Client: What are we starting from, and how does it sit?

Consultant: I take it you have both sequences.

Client: The target is a DUF2187 domain-containing protein from Bacillus: MQAKIGETIVFERDGMEITGIVIKKYERSILIEIVTVMGGDFPYDRTVVNHKKYRLCIDKNKWETFYV

The binder is this nanobody, numbered sequentially along its chain: QVQLVESGGGLVQAGGTLKLSCAASGSISSFIFMAWYRQAPGKQRELVASIVSNGRTNYADSVKGRFTISKDNAENTLYLRMNSLKPEDTAVYYCKAIEDPYYLDPSYWGQGTQVTVSS

Backbone model:
């Protein structure tokens, strides 16, 4: 299952939980605009995530509880 | 290089309406992401609304049903229509855009427009 452009995803990296909006798709990965970072400091606005490494974010309330 | 200029902010009473504009110096049709952010004094900047290349929109729950993001490719302008404004919407509102190439390419930001909602 692959996220579609405009969907929100969550993934873990280096002990952080990171959410973002899909802005571009590649064959094996997605480019996301980062919305929230929990559990650390991730100093980039965007990152690429392999399709096997993220989940769709179905809890829309996460926007209200996370800040960038 | 694209420049973004916000306008339409101001002082408005609670329950009022404002329409913000973000004029781009070039074509916006190739942008893969455009958005409005806001920052209130003493708070972190937060995403308010976004629109992606296929037209899909996303909203913060605090503004959902009250705010509408839209764009006009012919006028190279992004809009935020804000209805039913509350004092907690008081902030500087910023426009952000990402042109379509590689991750880590710079995003473009406007200088911001102040919105103040009085009770």
């Amino acid at each position: 299952m692959q996220a579609k452009i405009g969907e929100t995803i969550v993934f873990e990296r280096d002990g952080m939980e990171i959410t973002g909006i899909v802005i571009k798709k590649y064959e094996r990965s997605i480019l996301i605009e980062i919305v929230t970072v929990m559990g650390g400091d991730f100093p980039y606005d965007r990152t690429v995530v392999n399709h096997k490494k993220y989940r769709l974010c179905i809890d829309k309330n996460k926007w209200e509880t996370f800040y960038v | 290089q694209v420049q973004l200029v916000e306008s339409g902010g101001g002082l408005v009473q609670a329950g009022g309406t404002l329409k913000l504009s973000c004029a781009a110096s070039g074509s916006i049709s190739s942008f893969i992401f455009m958005a409005w952010y806001r920052q209130a004094p003493g708070k972190q900047r937060e995403l308010v609304a976004s629109i992606v290349s296929n037209g899909r929109t996303n909203y913060a729950d605090s503004v959902k049903g009250r705010f509408t993001i839209s764009k006009d490719n012919a006028e190279n302008t992004l809009y935020l229509r804000m209805n039913s404004l509350k004092p907690e919407d008081t902030a500087v509102y910023y426009c952000k855009a990402i042109e379509d190439p590689y991750y880590l390419d710079p995003s473009y930001w406007g200088q911001g427009t102040q919105v103040t909602v009085s009770s």

Consultant: Both the structures and the changes in binding are computational predictions, not measurements. The binder lies across the target's strands. In CDR1, Ile32 and Phe33 cover target Ile23. In CDR2, Val52 rests on target Ile5 and Gly6, whose backbone accepts or donates hydrogen bonds with binder Asn54 and Asn58. In CDR3, Lys96 forms salt bridges with target Glu33 and Asp45, Asp100 pairs with target Lys24, and Tyr103 lies against target Leu31 and Val48. Each variant is compared with the incumbent, the best design so far.

Client: What about Ser50→Glu, Ile98→Asn and Ser107→Gln in the binder?

Consultant: That variant scores far below the start. Ile98 originally rests against target Arg46, while both serines only graze the target. Asparagine offers less nonpolar surface, which may matter, but no reliable pose emerges to show it.

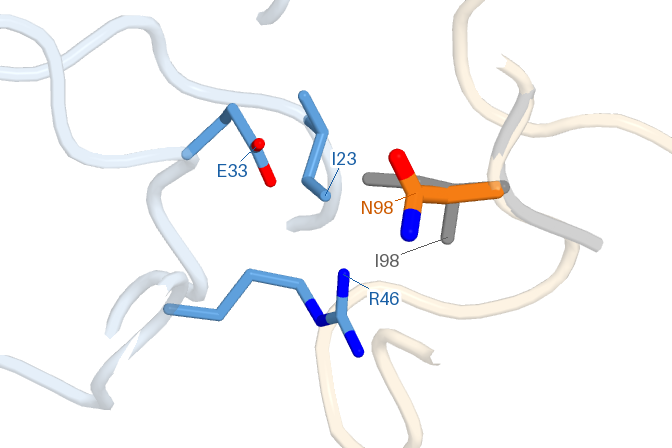
Ile98→Asn overlaid on the earlier pose near target Ile23, Glu33 and Arg46, with the old side chain gray, the new orange and target residues blue. Only one of the repeated predictions is pictured each time, with dashes for its possible hydrogen bonds; the description keeps to bonds found in a majority of the models.

Client: And Ser53→Asn, Arg56→Gly and Asn58→Lys, all in CDR2?

Consultant: They come out behind in the prediction. Glycine gives up the arginine's contact with target Gly6 and Glu7. Lys58 leans on target Ile21 in place of the hydrogen bond to Gly6, and Asn53 remains peripheral. Several CDR3 contacts also go, so loosening CDR2 may unsettle the wider interface.

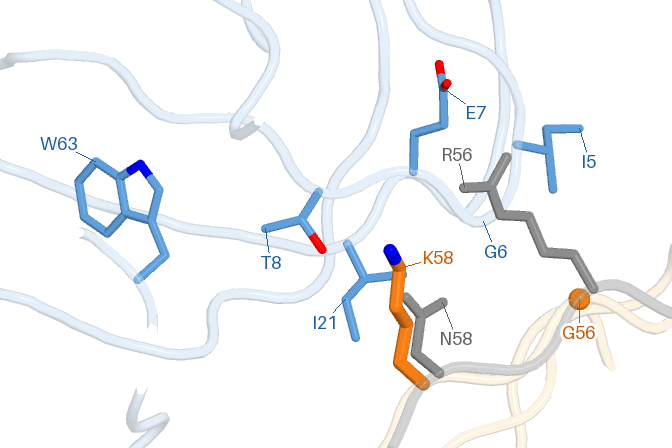
Asn58→Lys and Arg56→Gly near target Gly6, Glu7 and Ile21.

Client: How do Ser50→Asp, Tyr103→Phe and Pro106→Thr fare?

Consultant: The set is predicted to be harmful. The pose shifts, Phe103 leaves target Leu31 and Val48, and binder Asp105 loses its backbone hydrogen bond to target Arg46. Positions 50 and 106 contribute little before or after, though removing proline could loosen the loop.

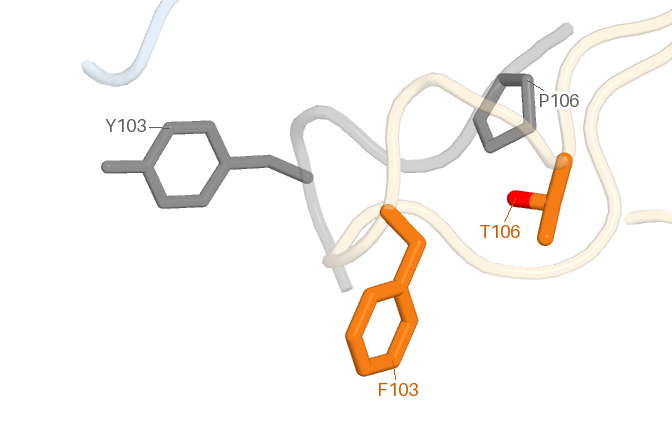
Tyr103→Phe and Pro106→Thr, with the old binder overlaid on the new pose.

Client: Suppose we take Phe33→Ser, Tyr59→Trp and Lys96→Asn.

Consultant: That falls far behind in the prediction, with no dependable pose. Serine removes the ring covering target Ile23 and Glu33, and asparagine removes the charge pairing with Glu33 and Asp45. Either loss could be costly. Tyr59 has no steady contact to lose.

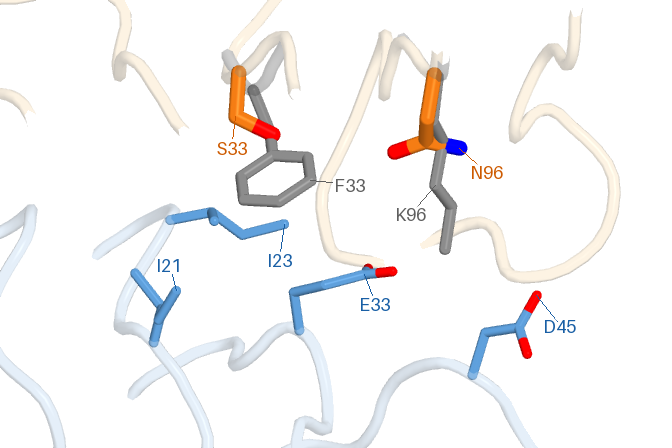
Phe33→Ser and Lys96→Asn overlaid on the earlier pose near target Ile23, Glu33 and Asp45.

Client: Where do Ile32→Trp, Val52→Glu and Tyr103→Met land?

Consultant: They score below the incumbent, and the binder's placement is uncertain. Glutamate brings a charge to where valine meets target Ile5 and Gly6, plausibly a poor match. Tryptophan adds bulk by target Ile23, and methionine replaces the ring at target Leu31 and Val48.

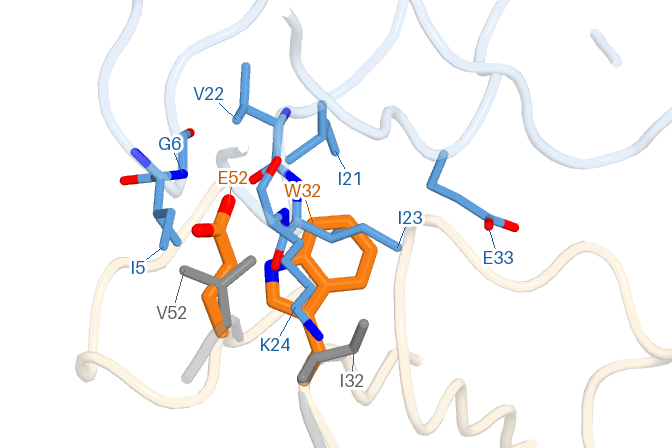
Val52→Glu and Ile32→Trp overlaid on the earlier pose near target Ile5, Gly6 and Ile23.

Client: What happens with Ser50→Gln, Asn58→Phe and Tyr103→Arg?

Consultant: Together they are predicted to be very harmful. Phenylalanine's side chain cannot reproduce the hydrogen bond from Asn58 to target Gly6, and the other substitutions put long polar groups near hydrophobic target residues. Without a trustworthy pose, those remain possible explanations.

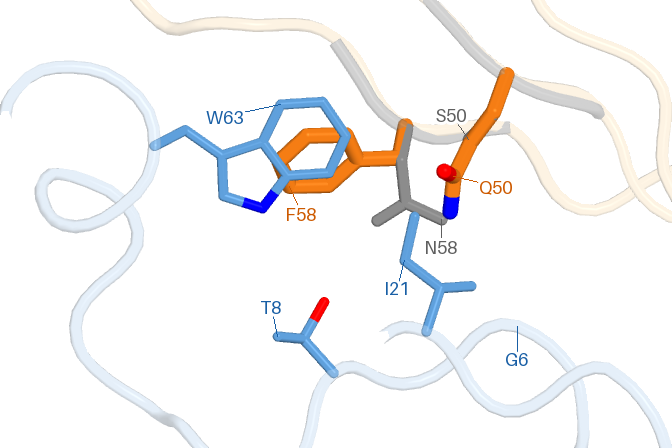
Asn58→Phe and Ser50→Gln overlaid on the earlier pose near target Gly6, Thr8 and Ile21.

Client: And Asn58→Gly, Lys96→Phe and Asp105→Asn?

Consultant: This variant scores far below the incumbent and finds no convincing pose. It removes both the amide that bonds to target Gly6 and the lysine serving the target's acidic patch. Asp105 bonds to target Arg46 through backbone, so its substitution is harder to interpret.

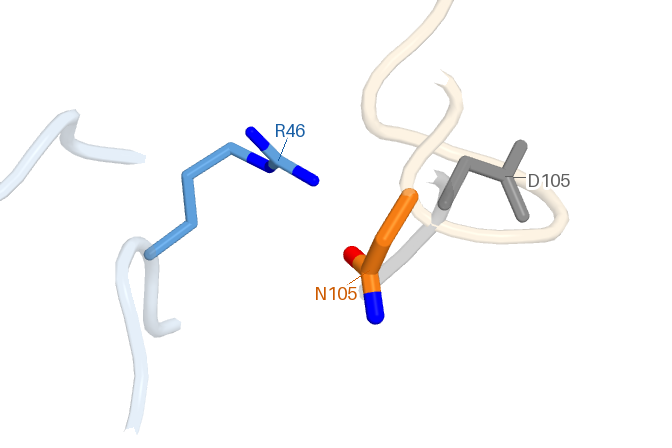
Asp105→Asn overlaid on the earlier pose beside target Arg46.

Client: What do you make of Asn54→Tyr, Ile98→Trp and Leu104→Tyr?

Consultant: The prediction puts them far behind, with the pose unresolved. Tyrosine displaces the short amide bonded to the backbone of target Ile5. Rings at 98 and 104 might crowd target Arg46, which Ile98 contacts and Leu104 only brushes.

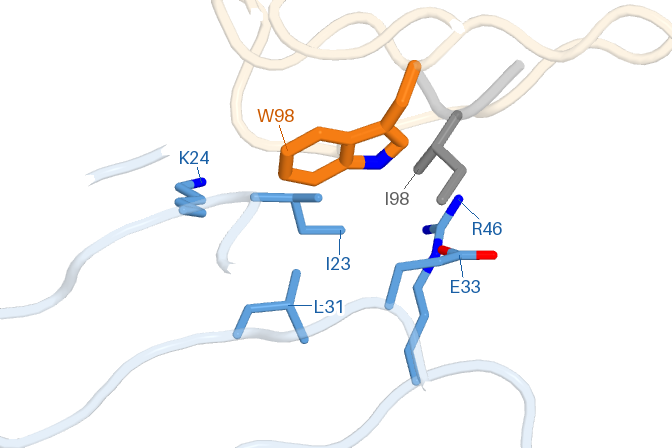
Ile98→Trp among target Ile23, Leu31, Glu33 and Arg46.

Client: How about Phe33→Tyr, Lys96→His and Asp100→Gln?

Consultant: These are predicted to be harmful. The binder adopts a different pose, with Tyr33 hydrogen-bonding to target Glu33 and His96 reaching the backbone of target Gly6. The salt bridges from positions 96 and 100 vanish, and the new bonds apparently do not compensate.

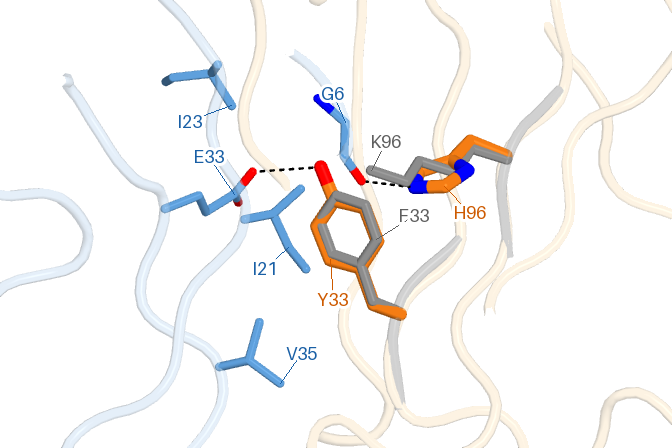
Phe33→Tyr and Lys96→His near target Gly6, Ile21 and Glu33, with the old binder overlaid on the new pose.

Client: What of Ser50→Met, Ile98→Tyr and Tyr103→Asn?

Consultant: They score far below the incumbent, which is still the starting design. Larger side chains near target Ile21 and Arg46 may be hard to accommodate. There is no reliable pose, however, and the effect of removing the Tyr103 ring cannot be separated out.

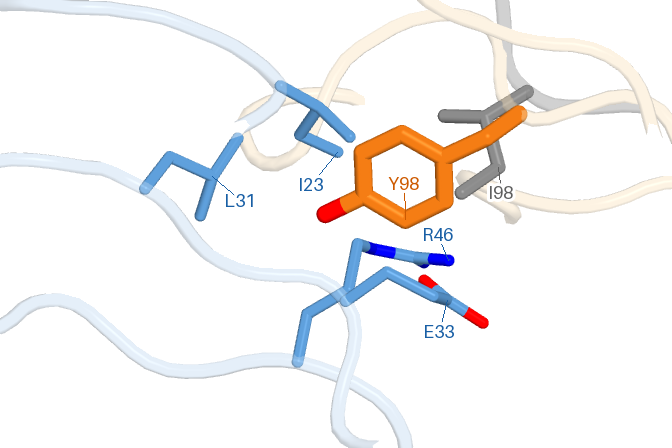
Ile98→Tyr overlaid on the earlier pose near target Ile23, Glu33 and Arg46.

Client: And Tyr103→Ile, Asp105→Ser and Ser107→Asp?

Consultant: This variant comes out ahead in the prediction and becomes the incumbent, carrying all three substitutions forward. Where serine only skims the target, Asp107 forms a salt bridge with target Arg46, despite lying near target Asp45. Binder Pro101 gains contact with target Lys24. Meanwhile Ile103 and Ser105 hold no steady contacts, and binder Lys96 loses its bridge to Asp45. Moving the acid from 105 to 107 may be what pays, but no variant isolates it. The tyrosine is evidently dispensable here.

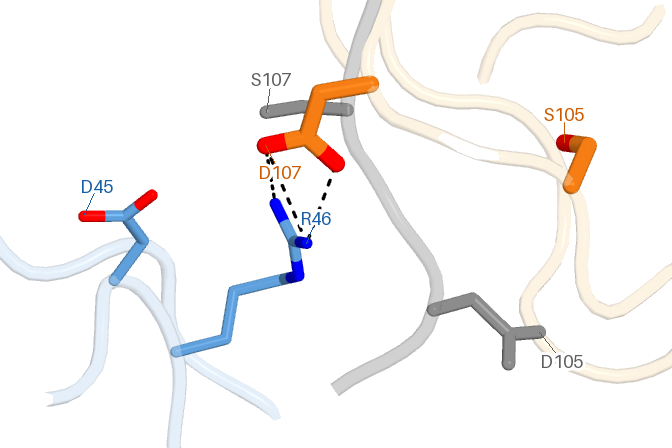
Ser107→Asp and Asp105→Ser near target Asp45 and Arg46.

Client: From there, what do Asn54→Leu, Tyr59→His and Asp100→Glu do?

Consultant: They are predicted to be very harmful, leaving no clear pose. Leucine lacks the amide that bonds to target Ile5. Glutamate retains the charge that faces target Lys24, and Tyr59 only grazes target Glu64 and Phe66, so position 54 is my main suspect.

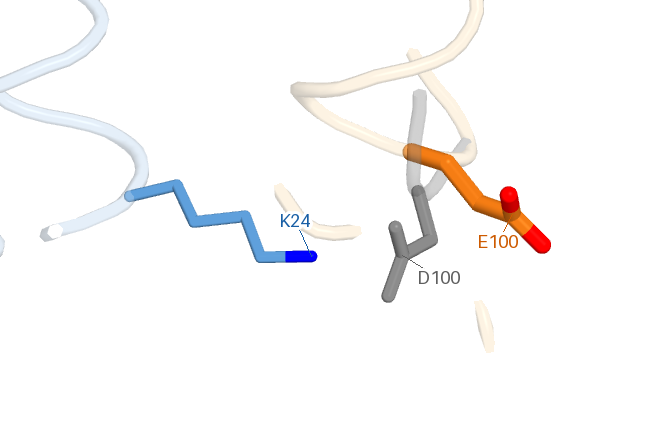
Asp100→Glu overlaid on the earlier pose beside target Lys24.

Client: What about Phe33→Lys, Tyr59→Arg and Pro101→Gly?

Consultant: That scores far below the incumbent, with no settled placement. Lysine replaces the ring over target Ile23 with a flexible, charged chain. Glycine removes the proline surface against target Lys24 and Leu31 and may make CDR3 too mobile. Position 59 has little contact at stake.

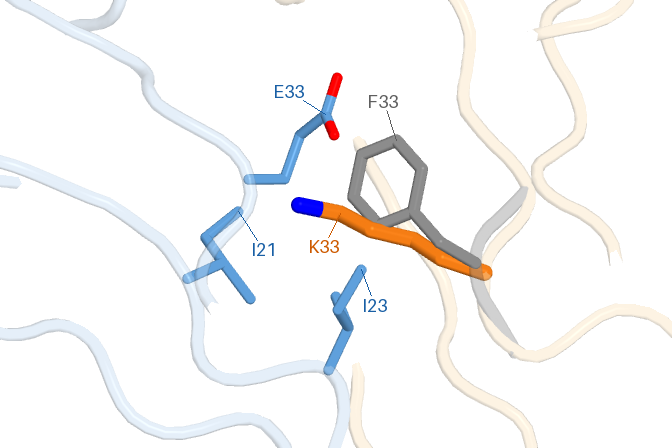
Phe33→Lys overlaid on the earlier pose near target Ile21, Ile23 and Glu33.

Client: And Ile32→Phe, Lys96→Tyr and Pro101→Asp?

Consultant: They come out far behind in the prediction. Tyrosine cannot keep the salt bridge to target Glu33, phenylalanine adds bulk at target Ile23, and aspartate brings charge near target Leu31. Any could contribute, since the model offers no credible pose.

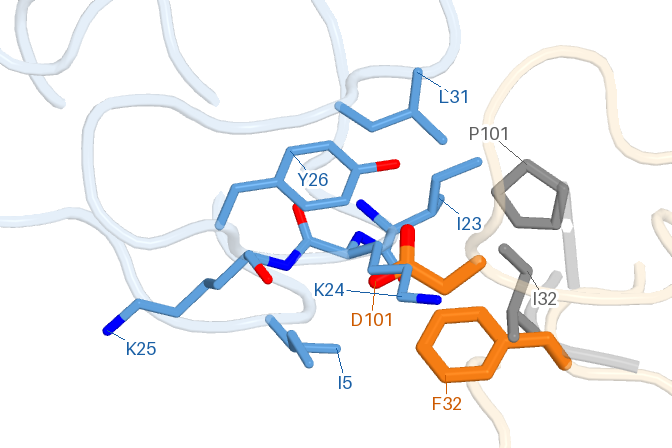
Pro101→Asp and Ile32→Phe overlaid on the earlier pose near target Ile23, Lys24 and Leu31.

Client: How do Ile32→Asp, Asp100→Glu and Pro101→Ala compare?

Consultant: They are predicted to be helpful, and all three pass into the new incumbent. The pose shifts and the residues trade roles. Asp32 takes over the salt bridge to target Lys24, which Glu100 now hardly reaches. Ala101 leaves the proline's place at target Lys24 and Leu31 to cover Ile23, formerly the partner of binder Ile32. Binder Ser105 also gains a backbone hydrogen bond to target Arg46. Asp100→Glu appears in a losing variant too, so its effect cannot be judged apart from its companions.

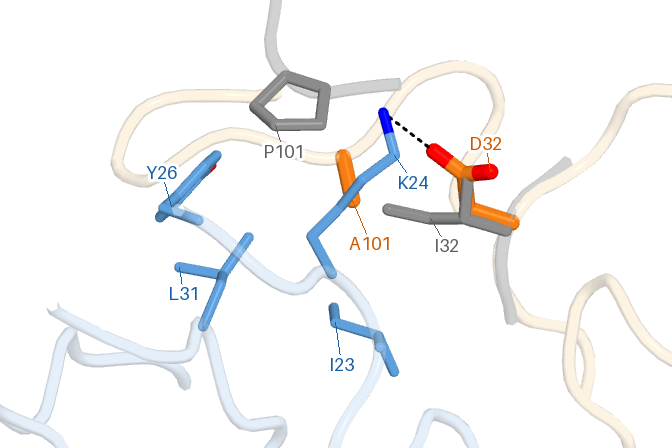
Pro101→Ala and Ile32→Asp near target Ile23, Lys24 and Leu31.

Client: What follows from Phe33→Leu, Val52→Tyr and Asn54→Arg?

Consultant: The variant scores far below the incumbent and lacks a dependable pose. Leucine stays hydrophobic but loses the flat face over target Ile23 and Glu33. Tyrosine and arginine may be too large where compact residues meet target Ile5 and Gly6.

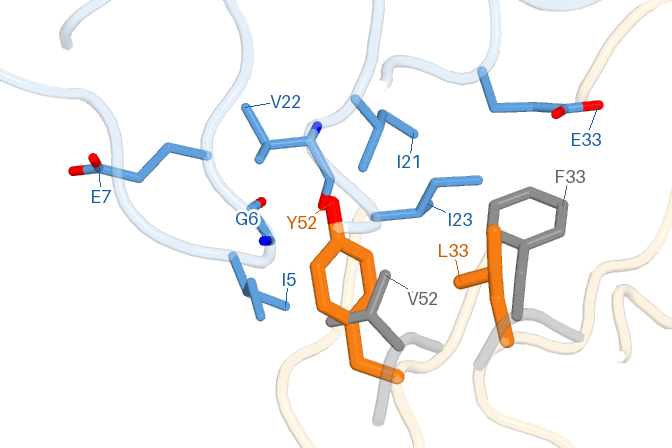
Val52→Tyr and Phe33→Leu overlaid on the earlier pose near target Ile5, Gly6, Ile23 and Glu33.

Client: And Asn54→Leu, Ile98→Tyr and Tyr102→Trp?

Consultant: These are predicted to be very harmful. From previously light contact, Tyr98 gains a hydrogen bond to target Glu33 and Trp102 a backbone bond to target Arg46. Binder Glu100 also pairs with target Lys24. Leu54, however, loses its hold on target Ile5. That loss may outweigh the gains, though the contacts do not fully explain so large a drop.

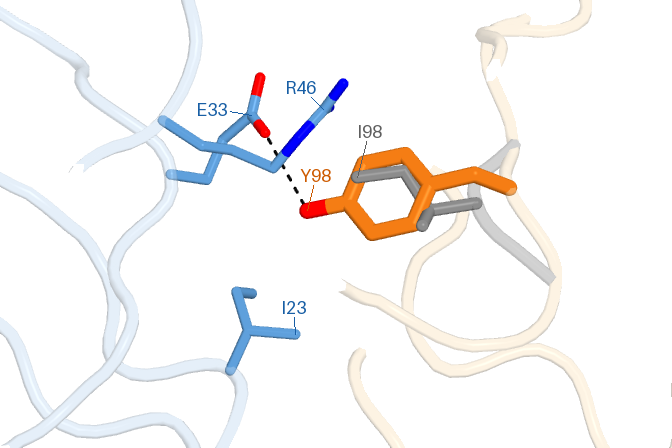
Ile98→Tyr near target Ile23, Glu33 and Arg46.

Client: Which design is best overall?

Consultant: The one combining Ile32→Asp, Asp100→Glu, Pro101→Ala, Tyr103→Ile, Asp105→Ser and Ser107→Asp. It scores far above the start, with a confidently predicted interface.

Its sequence is: QVQLVESGGGLVQAGGTLKLSCAASGSISSFDFMAWYRQAPGKQRELVASIVSNGRTNYADSVKGRFTISKDNAENTLYLRMNSLKPEDTAVYYCKAIEEAYILSPDYWGQGTQVTVSS

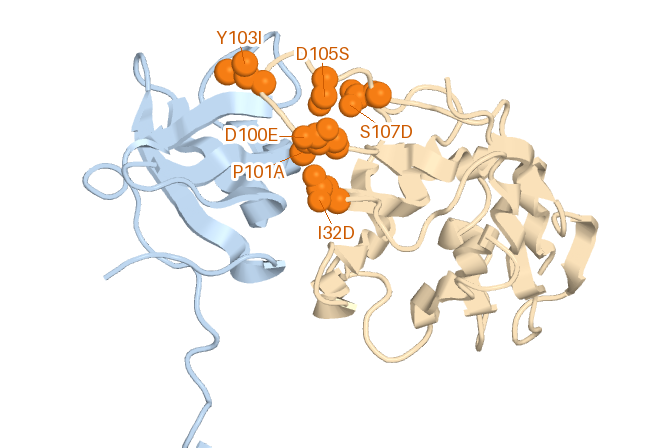
The final complex, with the target pale blue, the binder pale orange and side chains that differ from the start as orange spheres.

Client: So what does this target want from a binder?

Consultant: The predictions favor complementary charges around a modest hydrophobic center. Binder Asp32 pairs with target Lys24, Lys96 with Glu33, and Asp107 with Arg46, while binder Ser105 adds a backbone bond to that arginine. The ring of Phe33 and the small Ala101 cover target Ile23. At the margins, binder Leu47 rests on target Val35 and Ile103 on target Thr47.

In CDR2, they favor compact, nonpolar Val52 against target Ile5 and Gly6, with Asn54 and Asn58 bonding to the backbone there. Binder Asn58 also bonds to target Thr8, and Arg56 lies on Gly6.

They disfavor replacing binder Phe33, Val52, Asn54, Asn58 or Lys96, enlarging Ser50, or putting rings at 32 or 98. Every variant doing so scores lower, although substitutions always come in groups, so each individual role remains an inference.